# Side-chain swaps in a minibinder for Helicobacter dihydroneopterin aldolase

The target was dihydroneopterin aldolase from Helicobacter, an enzyme of folate biosynthesis.

Target sequence: MTLLLQNLSLKAIIGILPQEREIPQEIIIDGEFSYEYKGEYLNYVEIVEFLKSEIEGNSYGLLEEALEDLREKIQAQFPSLTHFTLSIKKPEILSDCIVGAKISV

The binder was a 73-residue miniprotein, starting from this sequence: SNVRMEYFIILPNGEEVSVPKQPGVPEAVQLAFVFEEIKRIYSEREPTDEEKEMVARVLEKIQGIIEEAEEYQ

Backbone model:
Amino acid sequence: MTLLLQNLSLKAIIGILPQEREIPQEIIIDGEFSYEYKGEYLNYVEIVEFLKSEIEGNSYGLLEEALEDLREKIQAQFPSLTHFTLSIKKPEILSDCIVGAKISV
Amino acid sequence: SNVRMEYFIILPNGEEVSVPKQPGVPEAVQLAFVFEEIKRIYSEREPTDEEKEMVARVLEKIQGIIEEAEEYQ
Repeated sequence: MTLLLQNLSLKAIIGILPQEREIPQEIIIDGEFSYEYKGEYLNYVEIVEFLKSEIEGNSYGLLEEALEDLREKIQAQFPSLTHFTLSIKKPEILSDCIVGAKISV
Repeated sequence: SNVRMEYFIILPNGEEVSVPKQPGVPEAVQLAFVFEEIKRIYSEREPTDEEKEMVARVLEKIQGIIEEAEEYQ
């Protein structure tokens, strides 16, 4: 079974540049979550609320730090996951380009 | 564990350019890897004048971010 999370938009303190530490920026989160179905579907709302809570609560620096911390916590919180991808994009940092990072498990 | 991480940019033409993320490497250094990968990809093509202008603009912006990050030491 696979759950898709597409274009989740949040305002967050994230990144290491001086303006990034003080001014929330838009980030775009995409994910693909594969899991073993044992009579229950993975709850989309729980994943979205988990991501929002962690990102808003931690003011991550590097995208790699955010993605690694989230990966570890997602695997713990959602043990039915067999593999997943999670990406964070920063559409505002380069006016007509988007930079981001992606973790795959 | 089988964890992989990539750093990427989506260009104005919608093309994604990615490189493997090395653990513990500062973001400015990762941007420099992406910068070099963009140069490599487009040097291997015969880009249109529009693509040349796009790439030059993107590379200049990336360089600006790298320089700002270096000042943050």

The site on the target ran along a strand from Ile98 to Val105, beside a second strand carrying Ser87 to Lys90. Around them lay a loop from Ile93 to Cys97, a stretch from Ile16 to Glu20, and a helix bearing Glu64. The binder paired its first strand with the target's through backbone hydrogen bonds and laid its second helix against the loop.

Each step altered the best design so far and was compared with it. All structures and binding effects here were computed, and none was measured.

## Ile9 to Val and Ile65 to Tyr

The model said these swaps strengthened the interface. In the binder's first strand, Val9 kept the target's Cys97 but let go of Val99. In its second helix, Ile65 had touched the target's Leu94, whereas tyrosine reached Leu17 and Ile93 and hydrogen-bonded to the Ile93 backbone. That longer reach may have helped, but neither swap was made alone. Both were carried forward.

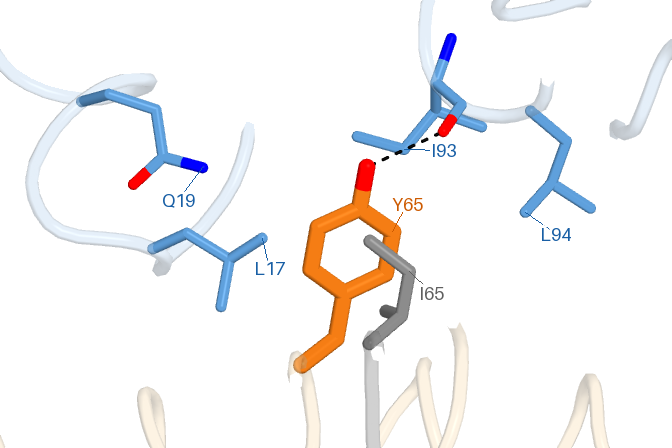
Binder Ile65 to Tyr, with the old side chain gray, the new one orange, and target Leu17, Gln19, Ile93 and Leu94 blue. The close-ups each come from a single predicted structure, whose polar contacts are dashed; only those that persist from model to model count as bonds in the text.

## Ala69 to Leu

This swap likely made the binder tighter. Alanine, on the second helix, had only grazed the target's Ile16 and Leu17, and leucine settled against both, plausibly burying more of their hydrophobic surface. The binder's Tyr65 also gained a hydrogen bond to the target's Lys90 and contact with Leu94. Leu69 was kept.

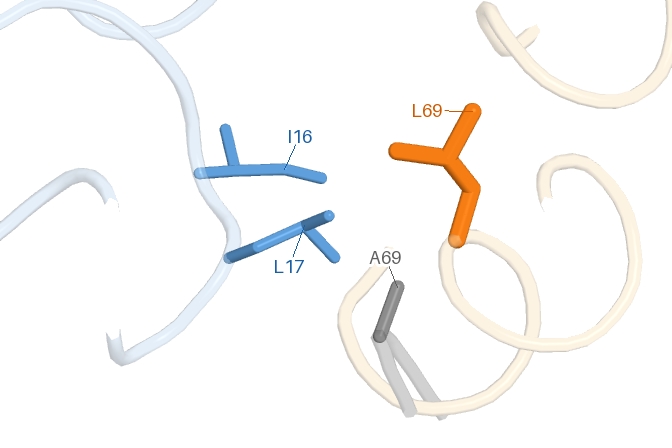
Binder Ala69 to Leu beside target Ile16 and Leu17.

## Glu6 to Gln

If this swap were made, binding would probably be much the same. Both residues held the target's Lys102 through the backbone, a strand pairing that needs no particular side chain. Glutamine also leaned against Lys102, to no clear benefit, so Glu6 stayed.

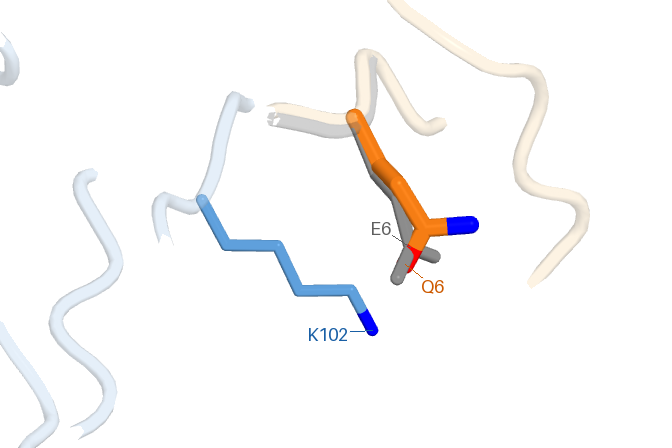
Binder Glu6 to Gln beside target Lys102.

## Phe8 to Glu and Val58 to Phe

This variant was expected to bind far less tightly than the best design so far. From the first strand, Phe8 had covered the target's Ser87, Lys89, Gly100, Ala101 and Lys102. Glutamate kept only the contact and backbone bond with Gly100. On the second helix, Phe58 retained the target's Asp96 but lost Cys97.

Losing a ring that could lie across the strands and the lysines' carbon stems was a plausible cause, though the helix swap may have contributed. Both were dropped.

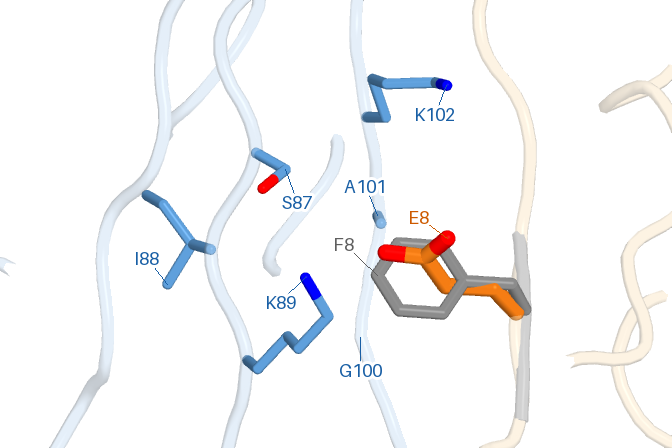
Binder Phe8 to Glu near target Ser87, Lys89, Gly100, Ala101 and Lys102.

## Phe8 to Trp and Gln73 to Lys

These swaps produced looser predicted binding. Tryptophan touched the same target residues as phenylalanine, while at the binder's tip Lys73 gave up glutamine's contact with the target's Ile16. The salt bridge from binder Glu16 to target Lys102 also vanished. Either the bulkier ring or the detached tip could have been responsible, and neither swap was kept.

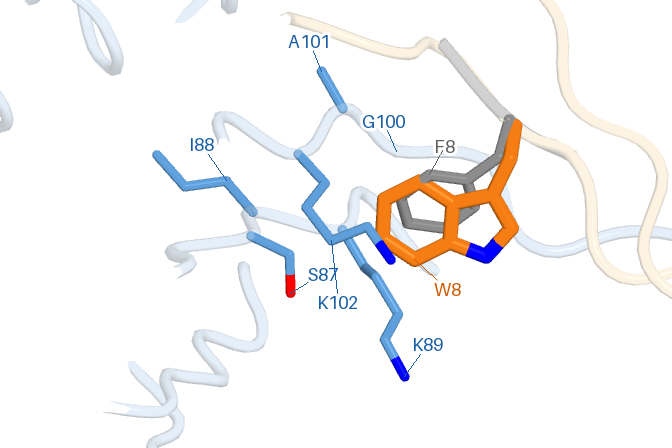
Binder Phe8 to Trp near target Ser87, Lys89, Gly100, Ala101 and Lys102.

## Glu27 to Lys

According to the model, this charge reversal left the interface about as strong. Glu27, in the first helix, had sat near the target's similarly charged Glu64. Lysine formed a salt bridge there and still touched the target's Leu62. The bond from binder Tyr65 to target Lys90 was lost, perhaps offsetting any gain. Glu27 remained.

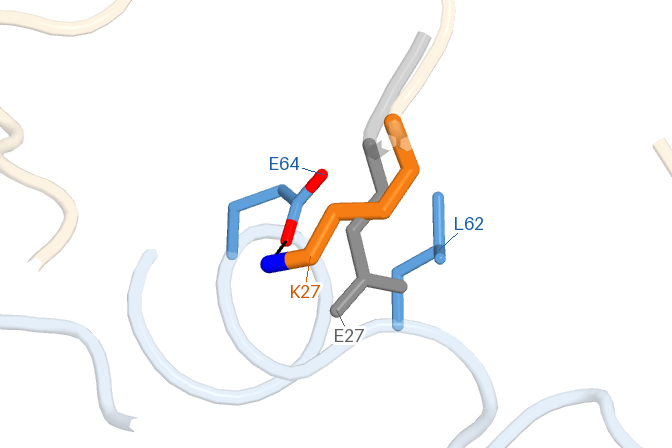
Binder Glu27 to Lys beside target Leu62 and Glu64.

## Tyr65 to Leu

Leucine likely made the binder neither tighter nor looser. It kept the target's Ile93 and Leu94 while giving up Leu17, Val99 and the hydrogen bond to Lys90. This suggested that hydrophobic contact with the loop sufficed at this helix position. Tyr65 stayed.

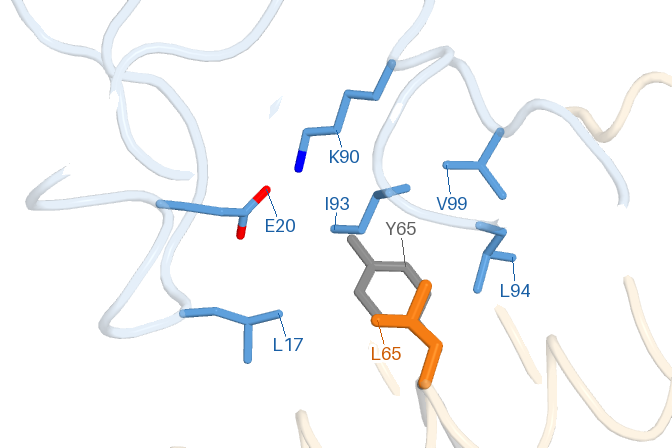
Binder Tyr65 to Leu among target Leu17, Lys90, Ile93, Leu94 and Val99.

## Arg4 to Asn

With this swap, binding would probably be unaffected. Both residues paired the binder's first strand with the target's Ser104 through the backbone, so arginine's length and charge seemed dispensable. The swap was not adopted.

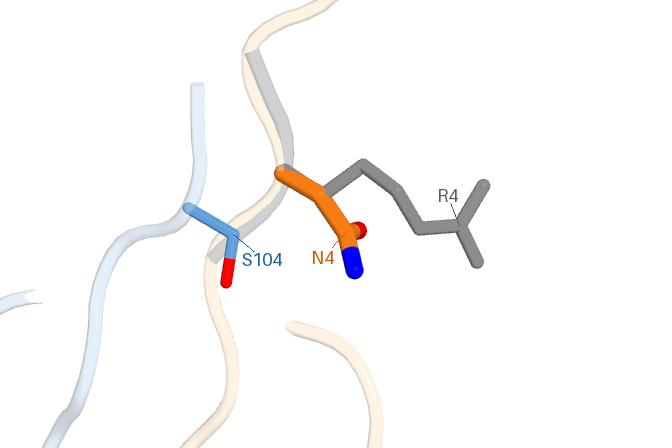
Binder Arg4 to Asn beside target Ser104.

## Tyr7 to Phe

This variant was expected to bind about as well as the best design so far. Tyr7, in the first strand, had only brushed the target's Glu64, Gly100 and Ala101. Phenylalanine rested more firmly on Ala101, apparently too small a change to matter. Tyr7 was retained.

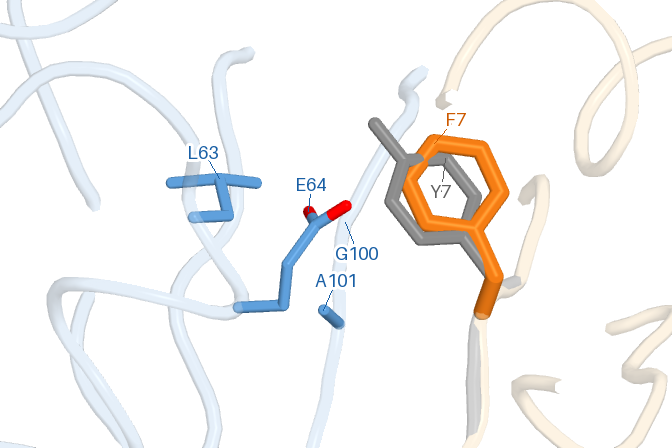
Binder Tyr7 to Phe near target Leu63, Glu64, Gly100 and Ala101.

## Ile62 to Leu

This swap in the second helix produced tighter predicted binding. Its own contacts did not explain why: isoleucine had pressed against the target's Cys97, while leucine merely skimmed Leu94, Cys97 and Val99.

Elsewhere, the binder's Tyr7 gained a hydrogen bond to the backbone of target Glu64, its Lys21 regained a salt bridge with that residue, and its Leu31 met target Val99. The differently branched side chain may have let the binder seat better overall. Leu62 was carried forward.

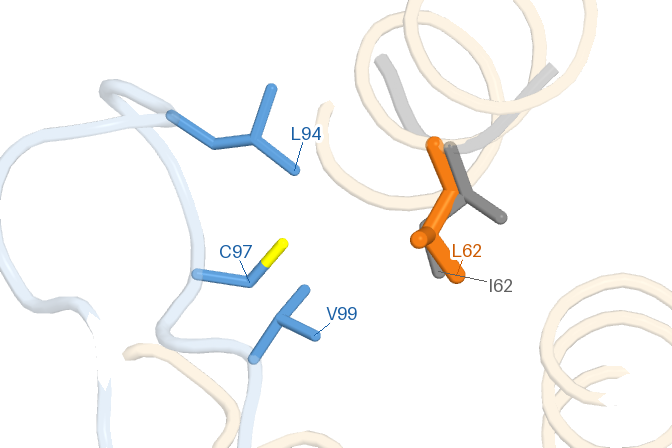
Binder Ile62 to Leu near target Leu94, Cys97 and Val99.

## Glu68 to Leu and Tyr72 to Asn

The model indicated that this pair left the interface about as strong. Near the end of the second helix, Leu68 touched the target's Leu17 as glutamate had, and Asn72 kept the target's Pro18 while adding Leu17. These contacts seemed tolerant of quite different chemistry. Neither swap was kept.

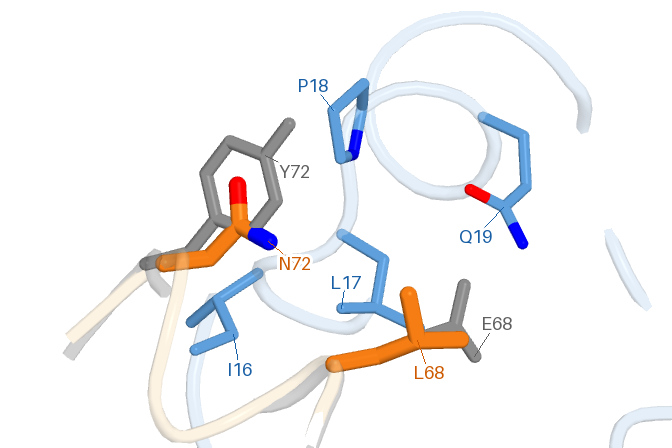
Binder Glu68 to Leu and Tyr72 to Asn beside target Ile16, Leu17, Pro18 and Gln19.

## Tyr72 to Lys

This swap likely neither tightened nor loosened binding. Lysine lay against the target's Pro18 as tyrosine had, suggesting that the contact needed no aromatic ring. Tyr72 stayed.

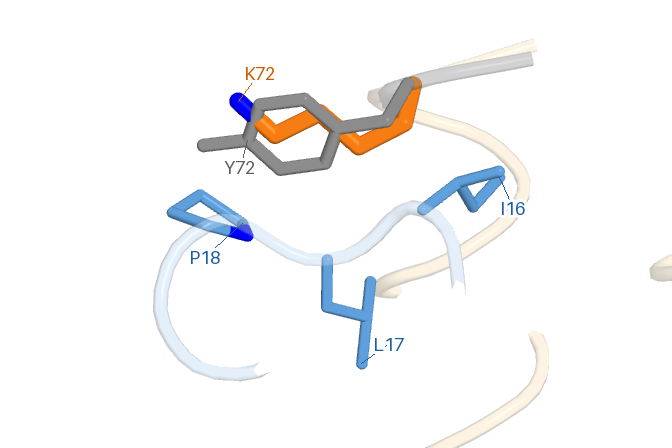
Binder Tyr72 to Lys beside target Ile16, Leu17 and Pro18.

## Tyr7 to Asn and Glu16 to Asp

If both swaps were made, binding would probably change little. Asn7 lost tyrosine's hydrogen bonds to the target's Glu64, and the shorter Asp16, in the second strand, lost the salt bridge to the target's Lys102. Such polar contacts compete with water, which may be why losing them cost so little. Both swaps were set aside.

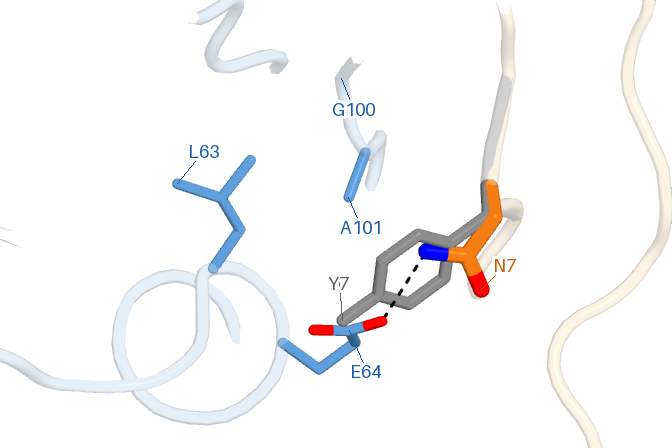
Binder Tyr7 to Asn near target Leu63, Glu64, Gly100 and Ala101.

## Lys21 to Ala and Tyr65 to Ile

This variant was expected to bind less tightly than the best design so far. Ala21, in a binder loop, lost lysine's contact and salt bridge with the target's Glu64. Ile65 kept the target's Leu17, Ile93 and Leu94 but lost Val99 and the bond to Lys90.

Leucine at binder position 65 had shed those two contacts without penalty, which hinted at the missing lysine or isoleucine's shape as the cause. The step could not separate them, and both swaps were dropped.

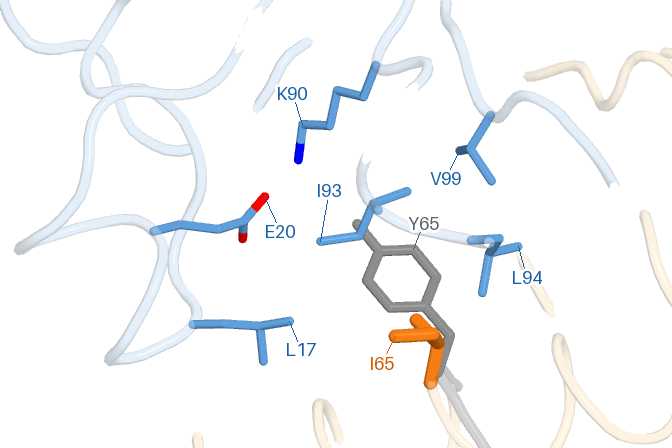
Binder Tyr65 to Ile among target Leu17, Lys90, Ile93, Leu94 and Val99.

## Lys61 to Ser

This swap produced roughly equivalent predicted binding. From the second helix, lysine had hydrogen-bonded to the target's Ser95 and rested on Asp96. Serine hardly reached either, so those contacts appeared to contribute little. Lys61 remained.

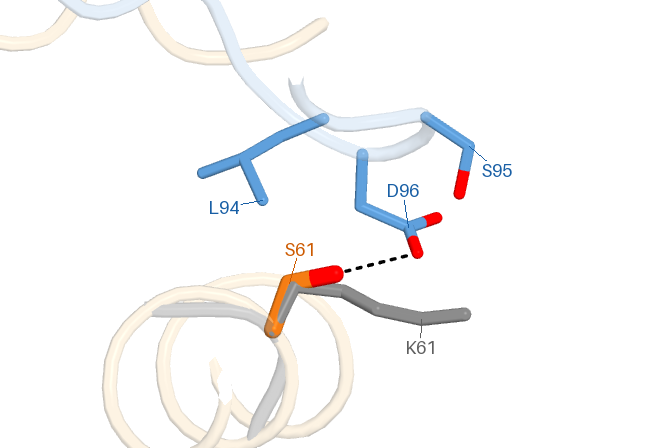
Binder Lys61 to Ser near target Leu94, Ser95 and Asp96.

## Pro47 to Thr

The model said this swap left the interface intact. Neither residue made lasting contact with the target from this binder loop, and Pro47 stayed.

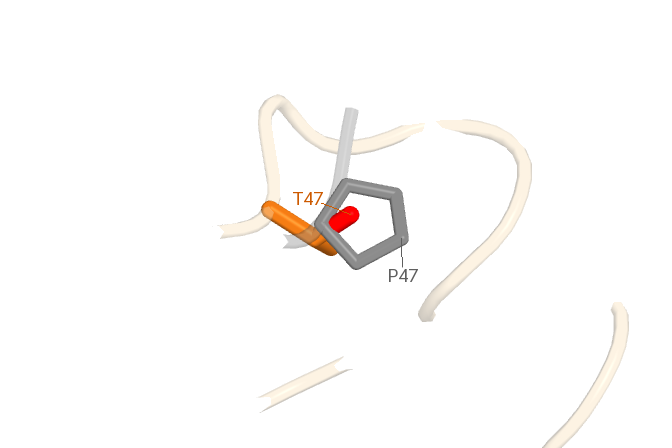
Binder Pro47 to Thr, with no target residue near enough to draw.

## Glu27 to Leu and Tyr72 to Trp

Together these likely made the binder neither tighter nor looser. Leu27 kept the target's Leu62, while Trp72 spread from the target's Pro18 onto Ile16 and Leu17 and hydrogen-bonded to the Ile16 backbone. The binder's Tyr7, Leu31 and Tyr65 lost contacts, possibly cancelling that gain. Neither swap was adopted.

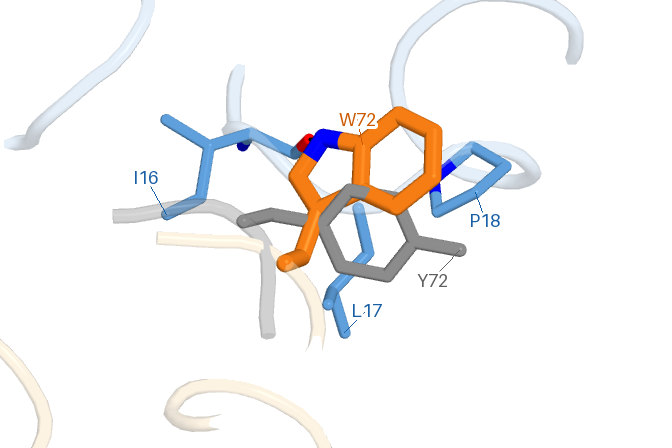
Binder Tyr72 to Trp beside target Ile16, Leu17 and Pro18.

## The best design and what the target wants

The top-ranked design combined Ile9 to Val, Ile62 to Leu, Ile65 to Tyr and Ala69 to Leu. It was predicted to bind far better than the start, with a confidently modelled interface.

Final sequence: SNVRMEYFVILPNGEEVSVPKQPGVPEAVQLAFVFEEIKRIYSEREPTDEEKEMVARVLEKLQGYIEELEEYQ

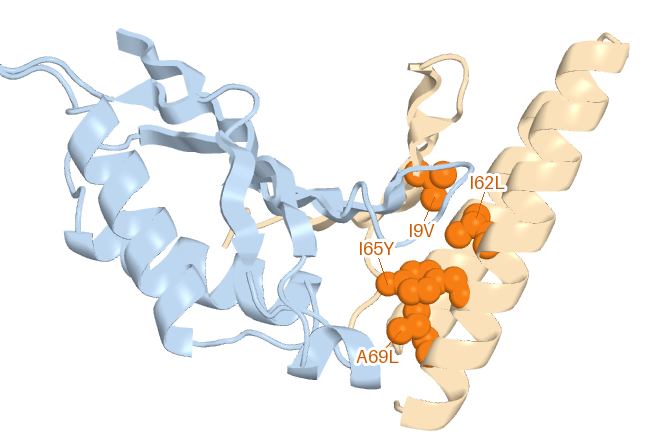
The final complex, with the target pale blue, the binder pale orange and side chains that differ from the start as orange spheres.

The predictions favored a binder whose positions 4, 6, 8 and 10 paired with the target's strand through the backbone, with phenylalanine at 8 lying across the sheet. On the second helix they favored leucine at 62, leucine at 69 against the target's Ile16 and Leu17, and tyrosine or leucine at 65 against the target's Ile93 and Leu94. Only the gains at 62 and 69 were traced to single swaps.

Binder positions 4, 6, 7, 16, 27, 47, 61, 68 and 72 tolerated the replacements tried, and an extra salt bridge or hydrogen bond did not reliably help. The predictions argued against glutamate at 8 with phenylalanine at 58 most strongly, and also against tryptophan at 8 with lysine at 73 and alanine at 21 with isoleucine at 65. Since those swaps came in pairs, the cautious reading was to keep the binder's Phe8, Lys21, Val58 and Gln73 alongside the hydrophobic face of its second helix.